Q: Which surface of the target does this antibody Fv cover?

A: Mostly strands, with adjoining loops, on an AraC family transcriptional regulator from Acinetobacter. All structures and outcomes here are computed and would need experiments to confirm them.

Q: The target sequence is: MAVAHTNVLDLLGKQVSFLYILKHESKEYSFDYSGVITHIVVSLSGSVKIAIDDGDFYSLEELREFTIDSEKTD

The starting Fv, numbered sequentially along each chain, is our first reference: VH: QVQLQQSGPELVRPGASVKISCKASGYDFEVHPMNWVKQRPGQGLEWIGWIMAYRSRIKYNEKFKGKATLTVDKSSSTAFMQLSSLTSEDSAVYFCATADSSGAYYWGQGTTVTVSS VL: DIVMTQAAFSNPVTLGTSASISCRSSKSLRLRNNSYDLYWYLQRPGQSPQLLIYRGSTRASGVPDRFSGSGSGTDFALRISRVEAEDVGVYYCGQDRSLSLTFGTGTKLELK

A model of the two together, with the target as the first chain:
């Protein structure tokens, strides 16, 4: 991604929101989620997965309209 | 039309376990989370967790980890909640609830669990 | 988690007049379509919660138009015009913006 030189770990602790896109049996579902990034996994291929609020991991490729809220937990 | 039918009332002894069910119809059960909510007599609504059959996704309220276990059976469109090591604090009405694609929520009729010493 | 705050009691109202019930969230519930991930429920004794309003202001099927939801950001209200006896009960606000579903503690609607 264009910000590959930006440390992706800087996302830890950020409040974010995004759309999770789920496709099942020829229908598309979207879920508007918000939370604090608690985990990040970066593979050797460069793919990134994130988890919010100690939840499941989502690939950034499954997400749309990813937004970082300037609001901090403090 | 979304409908949620819960299993009948349970009278159980302290220390036992109970498993209650919520049979769903009228929507795509697999891709919509099923929530479970506790309400003690005269008290408010307390979220226990949700389970989504799609990719076996689950989220628990930390307060209920170790107390509640959520499962689903896709073939029967039924969600289950097991409560373990029952005490009087577990005496409550338990609801299942789910949202459709528009975001509207539907609730089961509730299952009363009574733990008597 | 997002905390939902409600007063335990509404101001008592006379039948046929208006009532307003407030709810405040600890974080913004704004969705991308400029609506809100905010729900209103009525629970009458011995019954399941009945959905009144979802997405902040959309009435659920079968809910009379004398119920309306409003608010923005973190401050929300349910307005009941021309209160009827069947409107007595406990009103809950709820949200599912986060990965959790949380509720206010409920506001009891009282008649004079």
């Amino acid at each position: 991604m264009a910000v590959a030189h930006t440390n992706v770990l800087d996302l830890l602790g950020k409040q974010v929101s995004f759309l999770y896109i789920l496709k099942h049996e020829s229908k598309e579902y979207s879920f508007d989620y918000s939370g604090v990034i608690t985990h990040i996994v970066v593979s050797l291929s460069g793919s990134v997965k994130i988890a919010i609020d100690d939840g499941d991991f989502y690939s950034l490729e499954e997400l749309r309209e990813f937004t970082i809220d300037s609001e901090k937990t403090d | 039309q979304v409908q949620l039918q819960q299993s009948g009332p349970e009278l159980v002894r302290p220390g036992a376990s109970v498993k209650i069910s919520c049979k769903a119809s009228g929507y795509d059960f697999e891709v919509h989370p099923m929530n479970w909510v506790k309400q003690r007599p005269g008290q408010g609504l307390e979220w226990i967790g949700w389970i989504m059959a799609y990719r076996s996704r689950i989220k628990y309220n930390e307060k209920f980890k170790g107390k509640a276990t959520l499962t689903v059976d896709k073939s029967s469109s039924t969600a289950f909640m097991q409560l373990s090591s029952l005490t009087s604090e577990d005496s409550a009405v338990y609801f299942c609830a789910t949202a459709d694609s528009s975001g509207a929520y539907y609730w089961g009729q509730g299952t009363t669990v009574t733990v008597s010493s | 988690d997002i905390v939902m705050t409600q007063a335990a009691f509404s101001n008592p109202v006379t039948l046929g007049t208006s009532a307003s019930i407030s709810c405040r969230s600890s974080k913004s519930l704004r969705l991308r379509n400029n609506s809100y991930d905010l729900y209103w429920y009525l629970q009458r004794p011995g019954q399941s919660p009945q959905l009144l309003i979802y997405r902040g202001s959309t009435r659920a099927s079968g809910v009379p138009d004398r119920f309306s939801g409003s608010g923005s950001g973190t401050d929300f209200a349910l307005r009941i015009s021309r209160v009827e006896a069947e409107d007595v009960g406990v009103y809950y606000c709820g949200q599912d913006r986060s990965l959790s579903l949380t509720f206010g503690t409920g506001t009891k609607l009282e008649l004079k």

Heavy-chain Arg57 forms a salt bridge with target Asp56 and rests against Tyr58; light-chain Leu99 touches target Tyr33 and Ile52. Is a design with R57V and L99H better, worse or tied?

A: Worse, by prediction. No reliable pose emerges, so the lost salt bridge is only a possible cause.

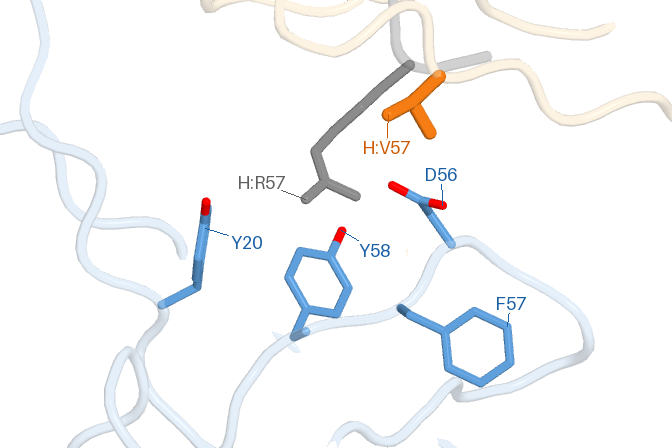
Heavy-chain R57V, with the old side chain gray, the new one orange, and target residues including Asp56 and Tyr58 blue. Each close-up shows one of several predicted models, with close polar atoms joined by dashes; the discussion ignores those that don't recur across predictions.

Q: Light-chain Ser98 grazes target Ser34 and Asp53. How is binding affected by S98L?

A: Negatively, in the model. The pose is uncertain, but leucine may suit these polar neighbors poorly.

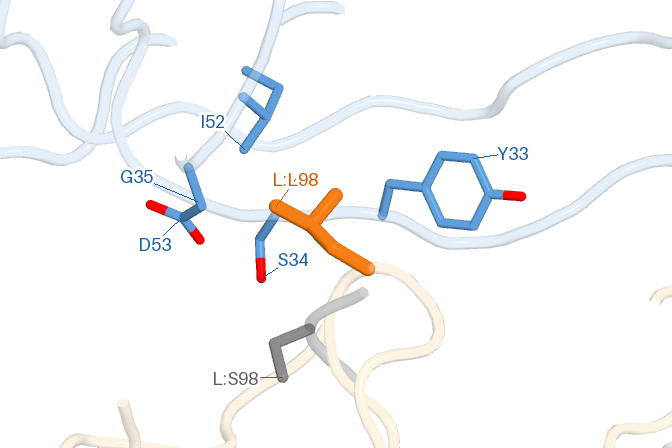
Light-chain S98L near target Tyr33, Ser34 and Asp53.

Q: Heavy-chain Asp28 hydrogen-bonds to target Tyr29, near the like-charged Glu25; heavy-chain Tyr54 touches target Leu22. Could D28P with Y54G boost affinity?

A: No, predicted binding falls sharply, with no dependable pose. Glycine may leave target Leu22 uncovered.

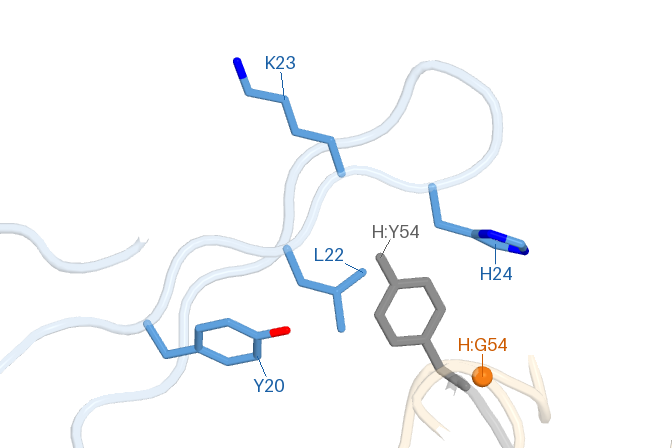
Heavy-chain Y54G, overlaid on the reference pose, near target Leu22.

Q: Do heavy-chain Y54T, beside target Leu22, and light-chain S98H, beside target Ser34, leave binding intact?

A: No, they are predicted to impair it greatly. The pose is unresolved, and neither substitution can be blamed alone.

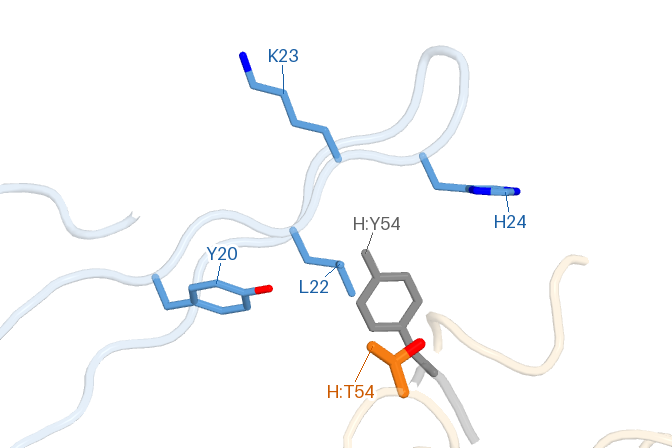
Heavy-chain Y54T near target Leu22 and His24.

Q: Light-chain Arg97 bonds with target Asp32 and Ser34; heavy-chain Ile58 skims target Asp56. How does light-chain R97H rate alongside heavy-chain D28P, Y54L and I58T?

A: Far worse in the prediction, without a trustworthy pose. Shorter, mostly neutral histidine may forfeit arginine's salt bridge to target Asp32.

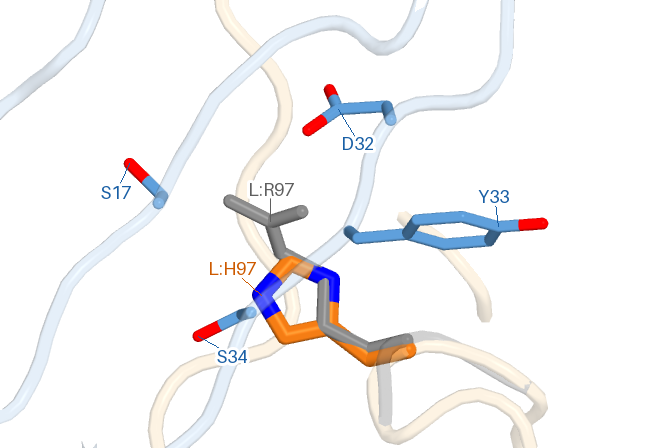
Light-chain R97H, overlaid on the reference pose, near target Asp32 and Ser34.

Q: How do heavy-chain R57F and I58L, both beside target Asp56, affect binding?

A: Very negatively, as computed. The placement is uncertain, but both designs replacing heavy-chain Arg57 suffer, suggesting its charge matters.

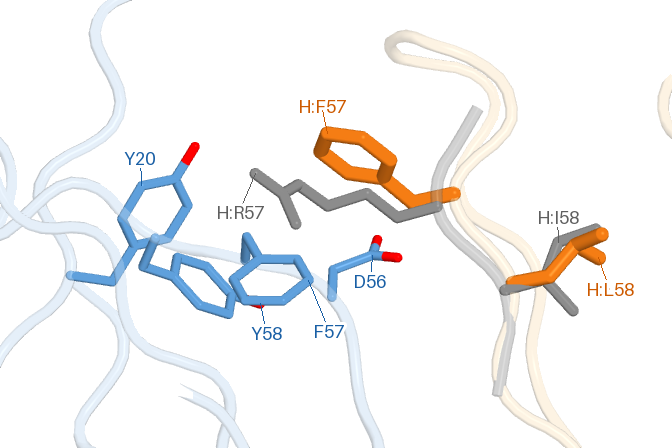
Heavy-chain R57F and I58L, overlaid on the reference pose, near target Asp56 and Tyr58.

Q: Light-chain Arg32 pairs with target Asp32 and Glu65 and lies along Ser17, Phe18 and Leu19; heavy-chain Met52 touches target Phe31. Could light-chain R32N with heavy-chain D28Q, M52L and Y54N strengthen binding?

A: No, a large loss is predicted, with no clear pose. Asparagine probably cannot replace arginine's reach and charge, though any of the four could contribute.

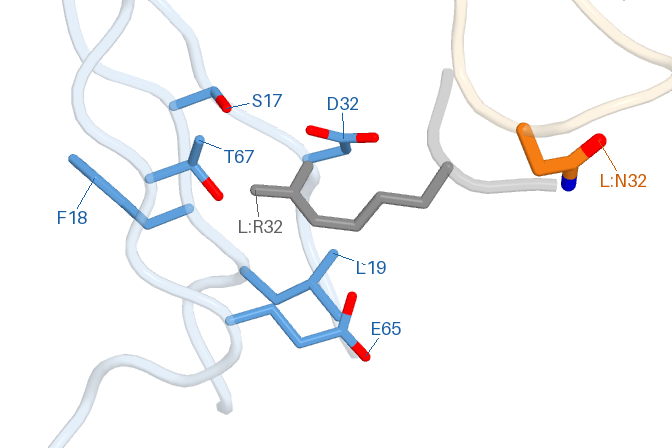
Light-chain R32N, overlaid on the reference pose, near target Ser17, Asp32 and Glu65.

Q: Heavy-chain Val31 touches target Leu22, His24 and Tyr29, which heavy-chain Ser101 also grazes. Does binding survive V31Y and S101G with light-chain R32K and S98N?

A: No, modelled binding is badly impaired and the pose unreliable. Lysine keeps the charge but may miss arginine's hydrogen bonds.

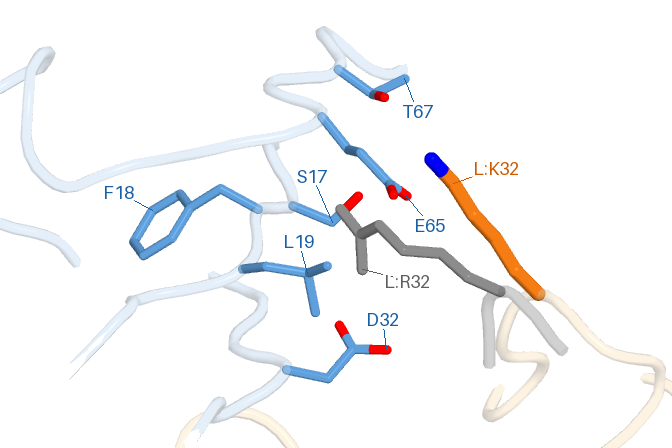
Light-chain R32K, overlaid on the reference pose, near target Ser17, Asp32 and Glu65.

Q: Take light-chain S98N alone, where serine just reaches target Ser34 and Asp53. Better, worse or tied?

A: Better, by prediction, and it becomes the reference. Asparagine meets target Tyr33 and hydrogen-bonds to the Ser34 backbone, probably thanks to its longer polar side chain. Light-chain Leu99 shifts from target Tyr33 and Ile52 to Phe31, while light-chain Arg97 loses its salt bridge.

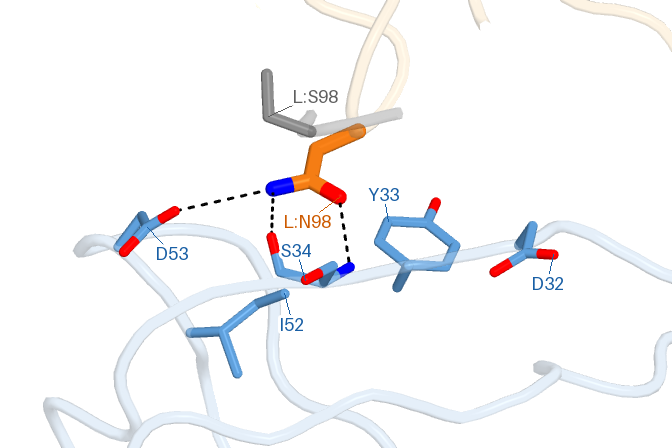
Light-chain S98N near target Tyr33 and Ser34.

Q: Light-chain Asn34 and Asp96 make no lasting target contact. What do N34G and D96A do to binding?

A: They improve it in the model, and both carry forward. Neither new residue holds the target, but light-chain Arg32 gains hydrogen bonds to target Asp32 and Thr67, and light-chain Arg97 gains one to the target Asp32 backbone. The loops may settle more favorably.

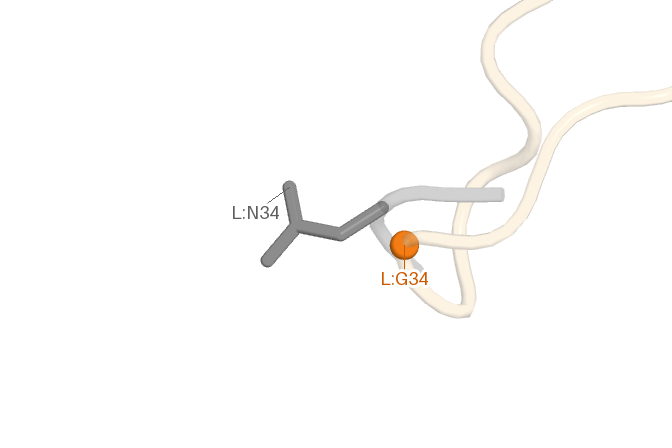
Light-chain N34G, with no target residue close enough to draw.

Q: Heavy-chain Gly103 also lacks a steady contact. Could G103Y raise affinity?

A: No, it is expected to lower it. Tyrosine bonds to the target Ser30 backbone, but light-chain Arg32 and Arg97 each lose a hydrogen bond to target Asp32. The bulk may disturb the light chain's fit.

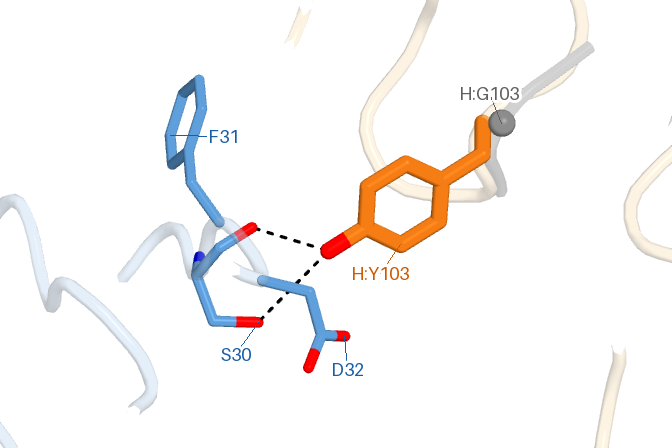
Heavy-chain G103Y near target Ser30, Phe31 and Asp32.

Q: Light-chain Leu31 touches target Asp32, and light-chain Arg32 bonds to target Ser17, Glu65 and Thr67. Do L31F and R32S, with heavy-chain D28F and Y54K, preserve binding?

A: No, predicted binding drops steeply. Light-chain Phe31 keeps its predecessor's contact and heavy-chain Lys54 bonds to target His24, but heavy-chain Phe28 only grazes the target and serine holds nothing steadily. Losing arginine's network is a plausible cause.

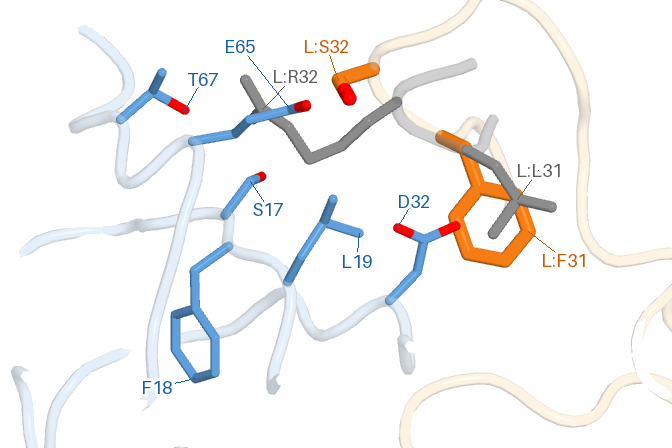
Light-chain R32S and L31F near target Ser17, Asp32 and Glu65.

Q: How would you rate heavy-chain D28P alone, replacing the aspartate bonded to target Tyr29?

A: About a tie in the prediction, so the reference stays. Proline rests against target Tyr29, perhaps offsetting the lost bond. The earlier losses involving D28P therefore probably owe more to its companions.

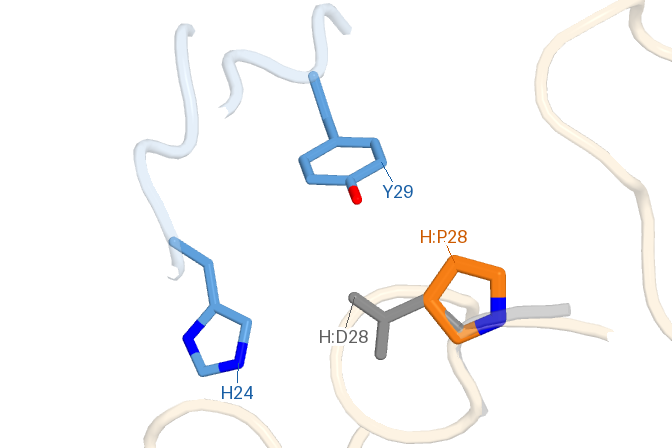
Heavy-chain D28P near target His24 and Tyr29.

Q: Heavy-chain Val31, His32, Tyr54 and, marginally, Ser101 together cover target Leu22, His24 and Tyr29. How does binding respond to V31Y, H32F, Y54L and S101E?

A: Positively, as modelled, giving a new reference. Tyrosine keeps valine's contacts, reaches target Lys27 and bonds to the His24 backbone. Phenylalanine spans target Tyr29 and Phe31, leucine covers Leu22 and His24, and glutamate meets Tyr29. Heavy-chain Asp28 gains a salt bridge to target Lys27, while heavy-chain Glu30 releases target His24.

Fuller packing of this largely nonpolar patch may explain the gain, though no substitution is isolated. V31Y and Y54L also appear in losing designs, so their company matters.

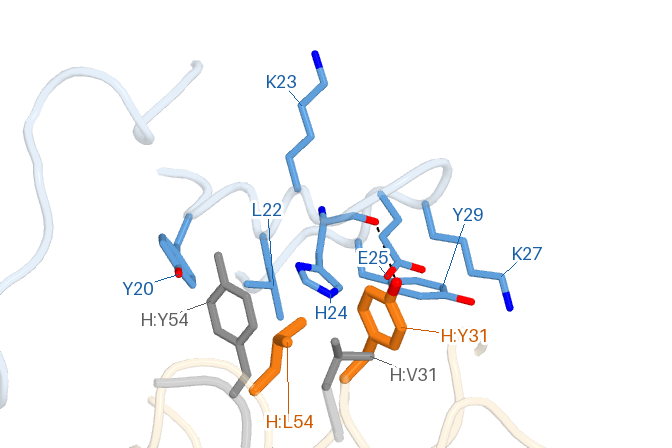
Heavy-chain V31Y and Y54L near target Leu22, His24, Lys27 and Tyr29.

Q: Heavy-chain Asp28 now holds target Lys27 and Tyr29, while heavy-chain Met52 brushes target Leu22 and Phe31. Could D28E with M52P boost binding?

A: No, a large decline is predicted. Glutamate keeps target Lys27 but loses Tyr29, proline makes no stable contact, and heavy-chain Arg57 loses its salt bridge. Proline may distort the loop carrying that arginine.

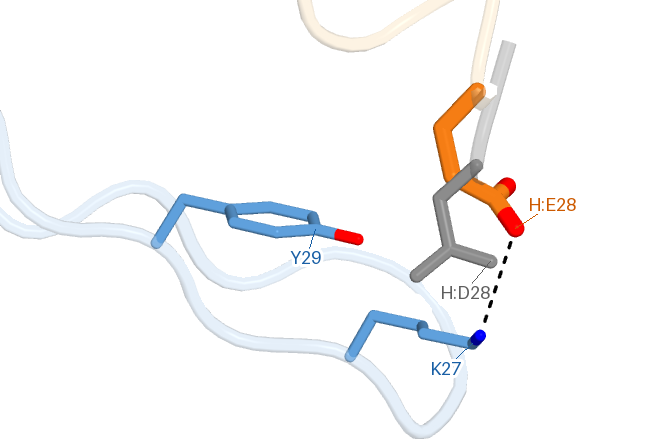
Heavy-chain D28E near target Lys27 and Tyr29.

Q: Heavy-chain Leu54 covers target Leu22 and His24; heavy-chain Arg57 engages target Asp56, Phe57 and Tyr58. Do L54I and R57Y leave binding intact?

A: No, computed binding is much weaker. Isoleucine keeps leucine's contacts, but tyrosine merely skims target Tyr20, again pointing to the missing arginine.

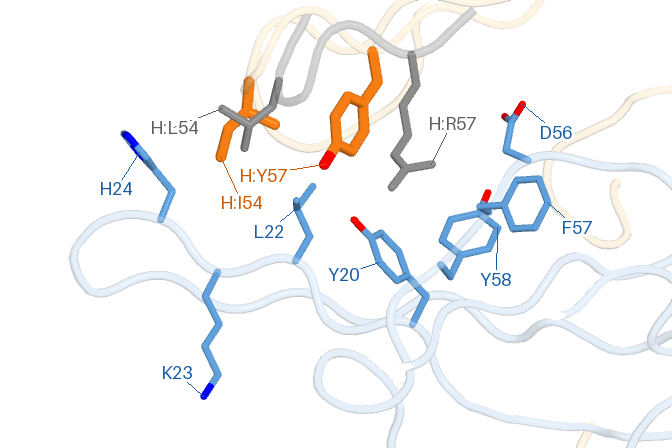
Heavy-chain R57Y and L54I near target Tyr20, Leu22 and Asp56.

Q: Heavy-chain Arg55 touches target Leu22 and bonds to the Lys23 backbone, adjoining the patch under heavy-chain Asp28, Tyr31 and Leu54. Are D28E, Y31R, L54S and R55H together better, worse or tied?

A: Far worse, by prediction. Glutamate loses the salt bridge to target Lys27; arginine keeps only target Tyr29, serine only His24 and histidine only Leu22. Thinner packing probably contributes.

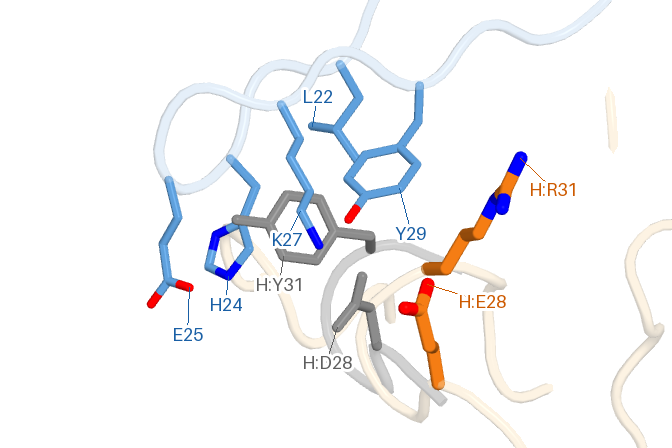
Heavy-chain Y31R and D28E near target His24, Lys27 and Tyr29.

Q: Which design is best overall?

A: The one combining light-chain N34G, D96A and S98N with heavy-chain V31Y, H32F, Y54L and S101E. It is predicted to bind far better than the start, with a confidently modelled interface: VH: QVQLQQSGPELVRPGASVKISCKASGYDFEYFPMNWVKQRPGQGLEWIGWIMALRSRIKYNEKFKGKATLTVDKSSSTAFMQLSSLTSEDSAVYFCATADESGAYYWGQGTTVTVSS VL: DIVMTQAAFSNPVTLGTSASISCRSSKSLRLRNGSYDLYWYLQRPGQSPQLLIYRGSTRASGVPDRFSGSGSGTDFALRISRVEAEDVGVYYCGQARNLSLTFGTGTKLELK

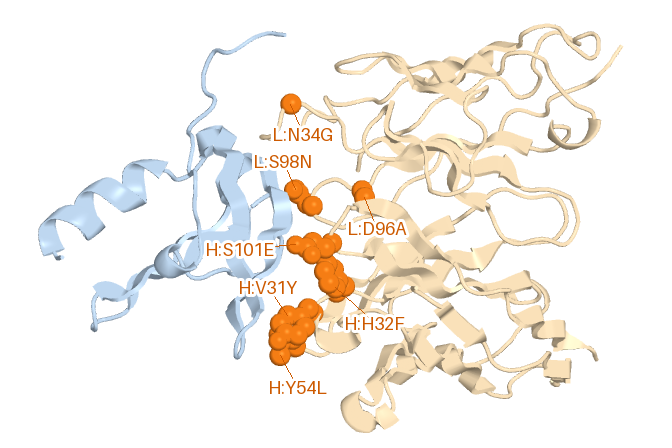
The final complex, with the target pale blue, the binder pale orange and the changed side chains as orange spheres.

Q: What does this target want from a binder?

A: The predictions favor arginines facing its acidic residues: heavy-chain Arg57 at target Asp56, light-chain Arg32 at target Glu65, and light-chain Arg97 at target Asp32, a salt bridge present again in the final design. Light-chain position 98 favors asparagine, which reaches the target backbone, over serine or leucine.

Across target Leu22, His24, Tyr29 and Phe31, they favor aromatic and aliphatic packing from heavy-chain Tyr31, Phe32 and Leu54 as a group, flanked by heavy-chain Asp28, Arg55 and Glu101. They disfavor designs that replace the three acid-facing arginines or put small residues at heavy-chain 54 or proline at 52, though those changes appear only in combinations. Tyrosine at heavy-chain 103 is disfavored on its own, despite adding a hydrogen bond.